Client: The target is a phosphotyrosine protein phosphatase I domain-containing protein from Vibrio.

Target sequence: MDVTPIKVLFVCVKKGVRAAIAKAIVEQKSNGMIQATCSGFEPGPTPPVIIEELSNVLDVSITSESKTVFQYKKNDEDFDYVVTLCDKVSHEQCHMFIECVDVVCSHVPNRLHWTIPNLANALELTGNERTLFVKKVVEQINLKVMQLLEIVEAKKLKEPASY

Starting nanobody, numbered sequentially along its chain: QVQLVESGGGLVQAGGSLRLSCAASGRTSGILNMGWFRQAPGKEREFVAVVQVSSGRTDYAHSVKGRFTISRDNAKNTVYLQMNSLKPEDTAVYYCAVASPGRDLWVKFYWGQGTQVTVSS

In silico complex, binder last:
Amino acid sequence: MDVTPIKVLFVCVKKGVRAAIAKAIVEQKSNGMIQATCSGFEPGPTPPVIIEELSNVLDVSITSESKTVFQYKKNDEDFDYVVTLCDKVSHEQCHMFIECVDVVCSHVPNRLHWTIPNLANALELTGNERTLFVKKVVEQINLKVMQLLEIVEAKKLKEPASY
Amino acid sequence: QVQLVESGGGLVQAGGSLRLSCAASGRTSGILNMGWFRQAPGKEREFVAVVQVSSGRTDYAHSVKGRFTISRDNAKNTVYLQMNSLKPEDTAVYYCAVASPGRDLWVKFYWGQGTQVTVSS
Repeated sequence: MDVTPIKVLFVCVKKGVRAAIAKAIVEQKSNGMIQATCSGFEPGPTPPVIIEELSNVLDVSITSESKTVFQYKKNDEDFDYVVTLCDKVSHEQCHMFIECVDVVCSHVPNRLHWTIPNLANALELTGNERTLFVKKVVEQINLKVMQLLEIVEAKKLKEPASY
Repeated sequence: QVQLVESGGGLVQAGGSLRLSCAASGRTSGILNMGWFRQAPGKEREFVAVVQVSSGRTDYAHSVKGRFTISRDNAKNTVYLQMNSLKPEDTAVYYCAVASPGRDLWVKFYWGQGTQVTVSS
């Protein structure tokens, strides 16, 4: 049996809020199979109202405090997967962001790129519309996390354990 | 802390060529990649091309592959966009962009003011 967790680095194009959602979901669902780390890339505001909505939806504390992907590279930390989160249908410069992460993390064998809406888009909404938007983003991340778990589970079943 | 100065835009007939330049100055030692975006009237800004500083790798939007070439002069922190076989659909304001980390390692995207390219039929 392989007891070593798969290490996953989630990288948001922004300050790491979407990555923190992914980490929280993975910690709830992976049974210790995945050790997840969240990180950011571009500085910017993290509106408290969005953090509060997310914390209620996820029933855990979501923080806006994260390290950049470059801090993990500087510390020479190893990961099995790097997963980017970026909103390709809005103004997040995903092509430039993904290129940077692919170079910075070129030593990581598995690199995935997820299209996830920017939660700052909820700031133009109020009441139930804002809550629904936030829930939909959480569900999109949840779907992607479940797909990742299937990939990781399949890999663990195929690889011989070291005894 | 990065300043971008674009040049080379103008009016050209369909089938013609233009070469855009973008010179980066200021704190340029940490630039990760440099690229071009464009925005036509009434449309969202769209990706055109990118070059990675460390490797020289390039990537292009599908609509410009084979017609446009991005290149970089490493000594001068200048990126170029050679645009051949221009079509009226290429009419847009073209923006230079760079991604560069600050001292705190957070990355900013810096943008030029844009240069107009107009392709007449």

Consultant: Every structure and binding outcome we discuss is a computational prediction, with no measurement behind it.

Client: What does L105V, in the binder's CDR3, do?

Consultant: It gives a large predicted loss. Leu105 rests against the target's Phe70 and Gln71, and with valine the model finds no reliable binding arrangement. Valine is shorter and branches next to the backbone, which may suit this loop poorly. The starting design remains the baseline.

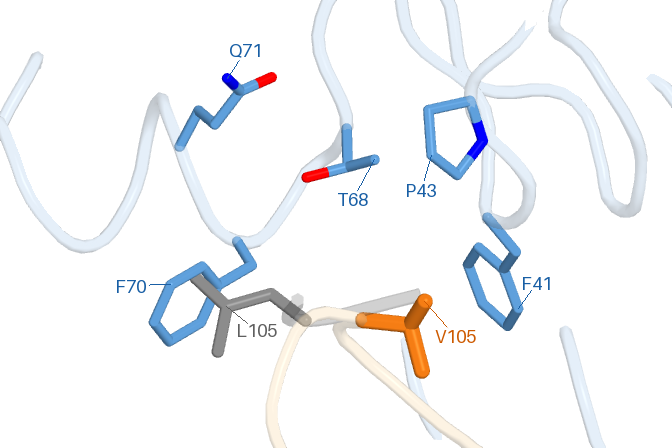
L105V near target Phe70 and Gln71, with the old side chain gray, the new one orange and target residues blue. In every panel, a dashed line is a polar contact in that particular model; the description keeps to bonds found in a majority of the models.

Client: And M34V, in CDR1?

Consultant: That variant ranks higher and becomes the baseline. Both methionine and valine only graze the target's Met96, so the contacts don't explain the gain.

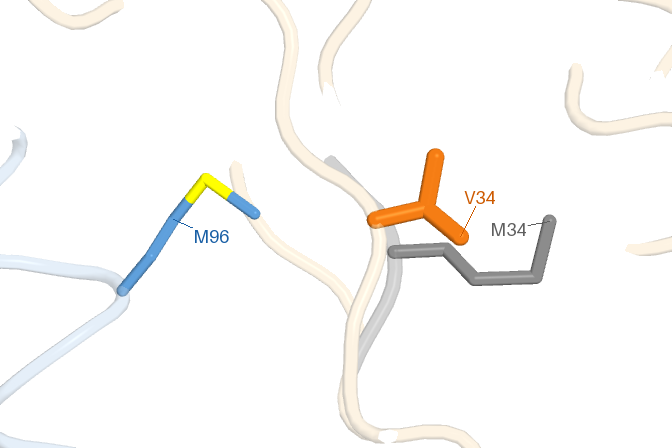
M34V beside target Met96.

Client: What about Q52Y in CDR2 together with W106K in CDR3?

Consultant: Predicted affinity decreases sharply, so neither is kept. Gln52 touches target Val103, while Trp106 spreads across target Lys15, Gly40 through Pro43, and Ser66 through Thr68. The variant cannot be placed with confidence. A thin, charged lysine probably cannot replace that broad ring, though Tyr52 may share the blame.

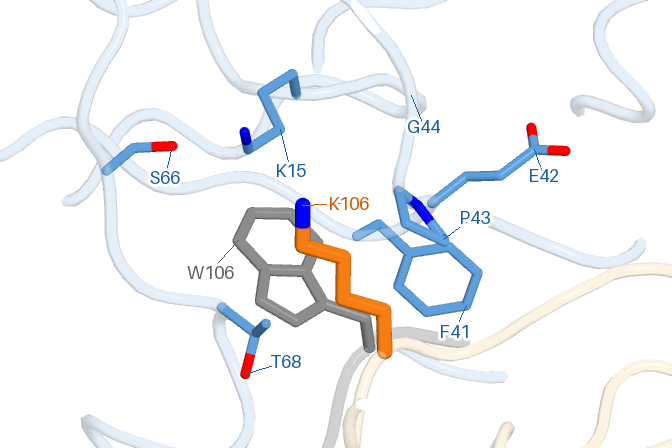
W106K overlaid on the earlier design's pose, near target Lys15, Phe41, Glu42 and Pro43.

Client: How does L32Y in CDR1 fare alongside L105S?

Consultant: It ranks far lower, and the baseline stands. Both leucines lie against target Phe70, with Leu32 also reaching Cys100 and Leu105 reaching Gln71. No dependable pose emerges for the variant. A bulkier tyrosine or a small polar serine could each disturb this hydrophobic cluster.

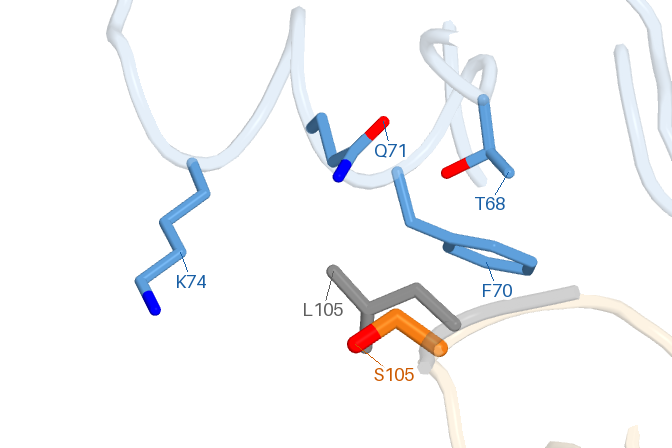
L105S with target Thr68, Phe70, Gln71 and Lys74.

Client: What happens with W106Y alone?

Consultant: It is predicted to be strongly deleterious and is dropped. Tryptophan's wide footprint around target Phe41 and Pro43 gives way to an uncertain placement. Tyrosine is also aromatic, so I infer that the size and shape of the double ring matter.

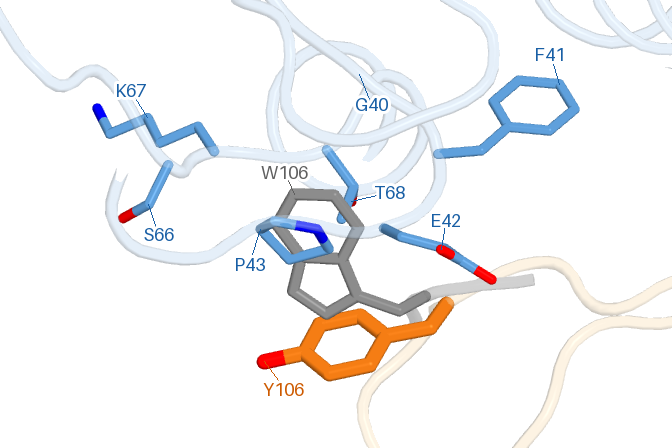
W106Y among target Phe41, Glu42, Pro43 and Thr68.

Client: And K108V, further along CDR3?

Consultant: By the model, that variant is much less likely to bind, so lysine stays. Lys108 leans on target Pro43, while the valine version has no trustworthy pose. Branching near the backbone might distort the loop, but that single contact doesn't establish a cause.

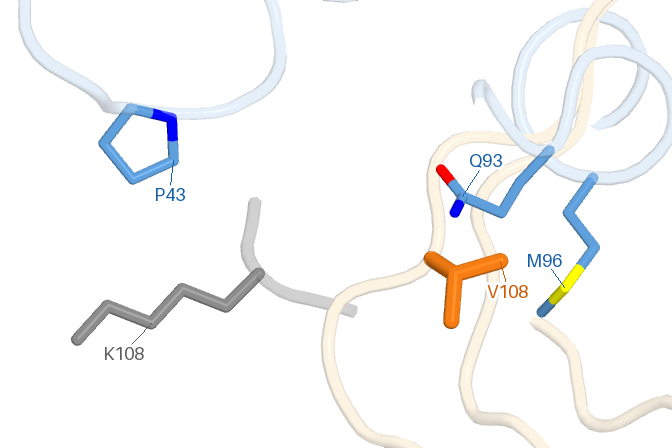
K108V superimposed on the earlier design's pose, with target Pro43, Gln93 and Met96.

Client: What comes of N33F, in CDR1?

Consultant: A large predicted loss, leaving the baseline unchanged. Asn33 sits against target Met96 and hydrogen-bonds to its backbone. Phenylalanine's side chain cannot make that bond and needs more room, and either could explain why the model no longer settles on a complex.

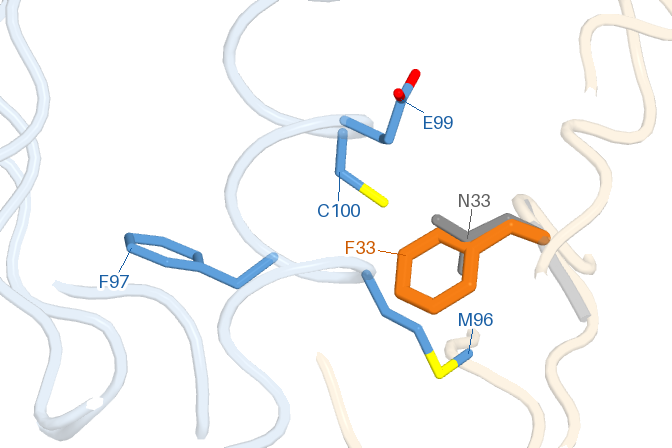
N33F laid onto the earlier design's pose, near target Met96, Phe97 and Glu99.

Client: Suppose L105F and W106F come together.

Consultant: The pair ranks far lower and is discarded. The baseline's packing, Leu105 on target Phe70 and Trp106 around target Phe41, has no reliable counterpart in the variant. Phenylalanine enlarges one side chain and shrinks the other, so hydrophobicity alone seems insufficient, although their effects can't be separated.

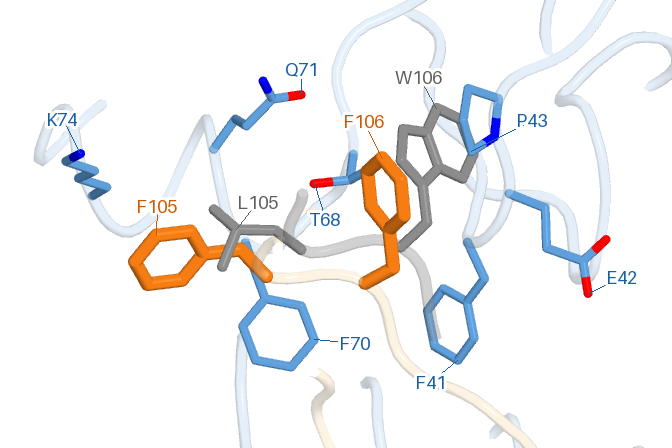
L105F and W106F with target Phe41, Pro43, Phe70 and Gln71.

Client: What does L105V do now that the binder carries Val34?

Consultant: Predicted affinity again decreases steeply. Without leucine against target Phe70 and Gln71, the binding arrangement is once more uncertain. Val34 doesn't rescue the mutation, and Leu105 stays.

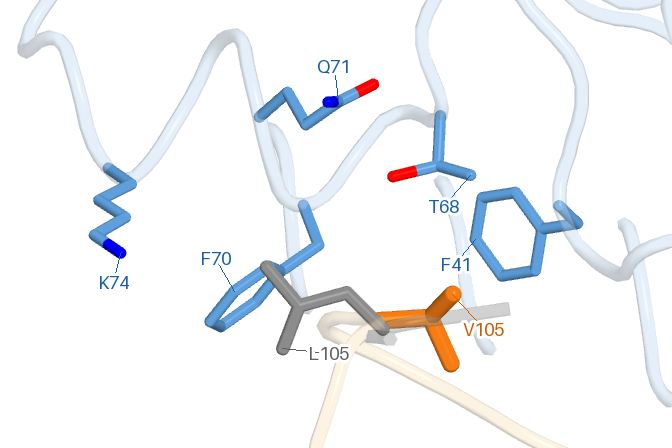
L105V beside target Phe70, Gln71 and Lys74.

Client: And D104T with L105G, both in CDR3?

Consultant: That variant ranks lower and isn't kept. Binder residue 104 trades a faint contact with target Gln71 for one with Thr68. Gly105 only brushes target Thr68 and Phe70, giving up leucine's packing, and the binder's Trp111 loses target Gln93. Thinner packing plausibly contributes, but the drop is milder than with valine, so side-chain size at 105 isn't the whole story.

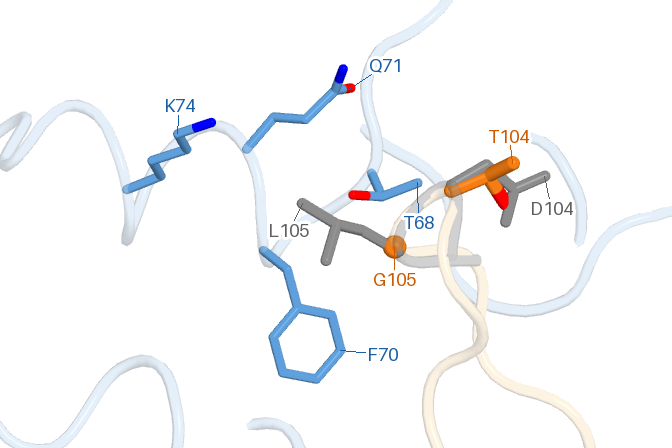
D104T and L105G near target Thr68, Phe70 and Gln71.

Client: How about A97I and K108N, also in CDR3?

Consultant: Together they are predicted to be beneficial, and both enter the baseline. Ile97 keeps alanine's contact with target Met96 and also reaches Gln93, while the binder's Val50 now meets Met96 too. Asn108 rests on target Pro43 as lysine did. Fuller packing around Met96 may be the reason, though neither mutation is isolated. Position 108 apparently needs no positive charge.

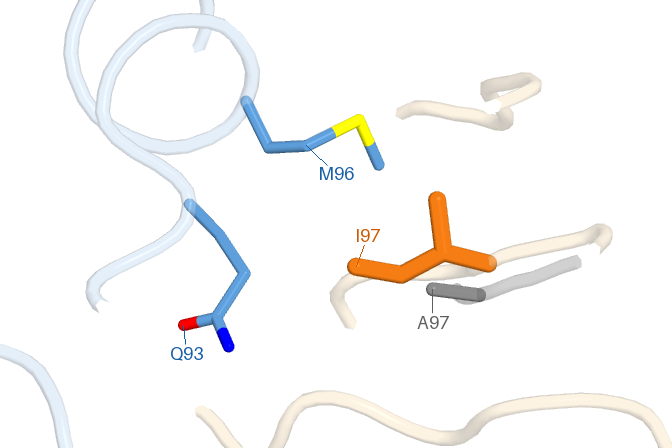
A97I with target Gln93 and Met96.

Client: What follows from S54A in CDR2 plus F109Y in CDR3?

Consultant: A large predicted loss, so both are dropped. Ala54 gives up serine's marginal touch on target Val103. Tyr109 gains a hydrogen bond to target Glu42 and keeps Gln93 and Met96, but loses phenylalanine's contact with Phe41. The binder's Trp106 also comes away from target Ser66 and Lys67. The hydroxyl may shift the ring at packing's expense, though S54A could contribute.

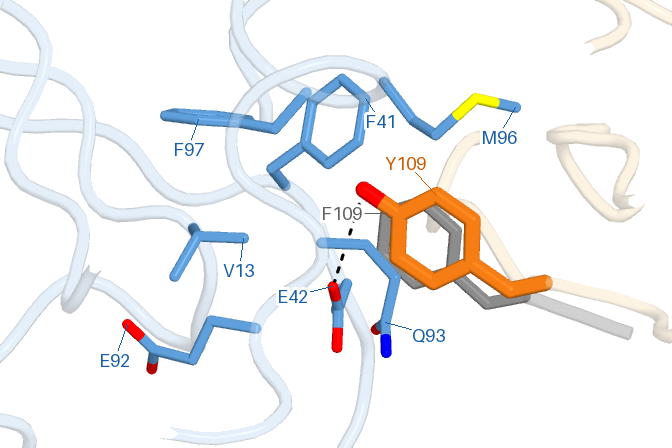
F109Y among target Phe41, Glu42, Gln93 and Met96.

Client: What about Q52H by itself?

Consultant: Predicted affinity increases, making this the baseline. Gln52 at this stage hydrogen-bonds to the backbone of target Glu99. Histidine loses that bond but still lies against Glu99 and Val103. Elsewhere, the binder's Asp104 gains a backbone hydrogen bond to target Gln71, and its Asp59 is no longer close to Glu99. Less repulsion between those acids may help outweigh the lost bond.

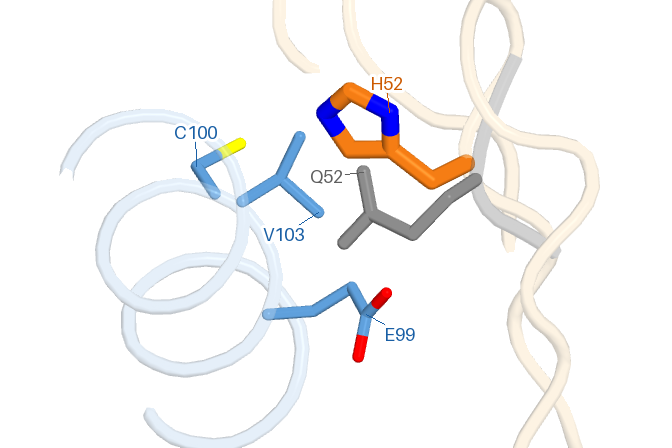
Q52H beside target Glu99, Cys100 and Val103.

Client: And V50T in CDR2 with P101L in CDR3?

Consultant: This variant ranks higher, and both mutations carry forward. Thr50 exchanges valine's contact with target Met96 for a hydrogen bond to Glu99. Leu101 reaches target Phe70, whereas proline had no consistent contact. The binder's Phe37 takes over from Ile97 against target Gln93, and a backbone hydrogen bond from Leu105 to target Thr68 appears as Asp104's bond to Gln71 goes. A hydroxyl suits an acid and leucine suits an aromatic ring, so either mutation could be responsible.

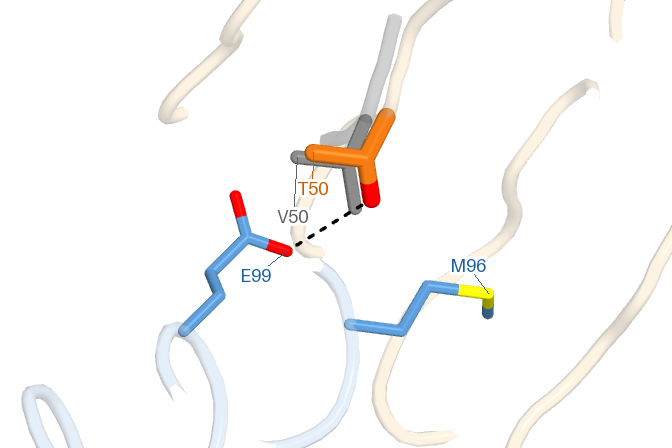
V50T with target Met96 and Glu99.

Client: How does H52K do with V107L in CDR3?

Consultant: The model makes it much less likely to bind, so the baseline holds. Lys52 retains histidine's contacts with target Glu99 and Val103. Leu107 keeps target Phe41 and Phe70 and adds Cys100, but loses valine's backbone-to-backbone hydrogen bond with Phe41. The binder also loses the bonds from Asn33 to Met96 and Thr50 to Glu99, plus Trp106's contact with Lys15, and its Asp59 again approaches Glu99. Although binder Phe109 gains target Phe97, extra packing seems not to repay the lost bonds. Either mutation could be the cause.

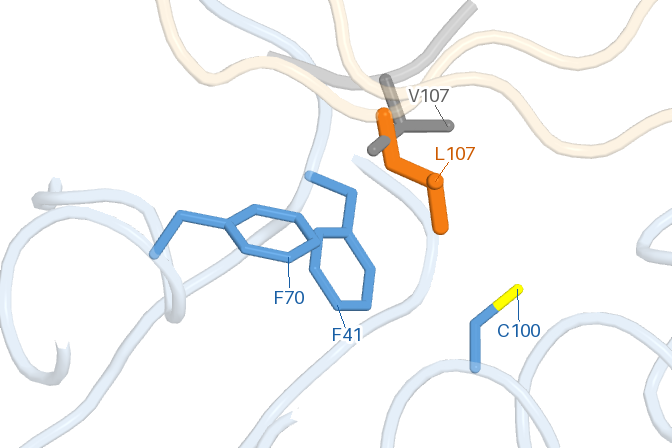
V107L near target Phe41, Phe70 and Cys100.

Client: Which design is best overall?

Consultant: The one carrying M34V, V50T, Q52H, A97I, P101L and K108N. It ranks far higher than the start, and its interface is predicted with confidence.

Final sequence: QVQLVESGGGLVQAGGSLRLSCAASGRTSGILNVGWFRQAPGKEREFVATVHVSSGRTDYAHSVKGRFTISRDNAKNTVYLQMNSLKPEDTAVYYCIVASLGRDLWVNFYWGQGTQVTVSS

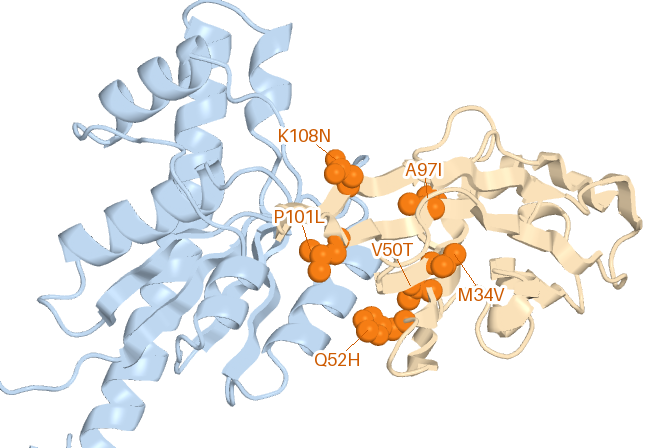
The whole final complex, with the target pale blue, the binder pale orange and side chains that differ from the start as orange spheres.

Client: So what does this target want from a binder?

Consultant: The predictions favor a closely fitted, largely hydrophobic CDR3. That means tryptophan at 106 across the target's Gly40 to Pro43 loop, leucine at 105 against Phe70, valine at 107 with its backbone bonded to Phe41, and phenylalanine at 109 touching Phe41 and Met96. Binder Leu32 and Leu101 add cover on Phe70, and Phe37 and Ile97 on Met96, though Leu101 and Ile97 each arrive with a partner mutation.

Along the target's acidic helix, they favor polar partners: Asn33 bonding to Met96's backbone and Glu99, Thr50 bonding to Glu99, His52 against Glu99 and Val103, and Arg57 in a salt bridge with Asp102.

They argue against replacing the binder's Leu105 or Trp106, even conservatively, and against phenylalanine at 33 or valine at 108. More tentatively, they disfavor tyrosine at 109, leucine at 107 and an acid close to target Glu99.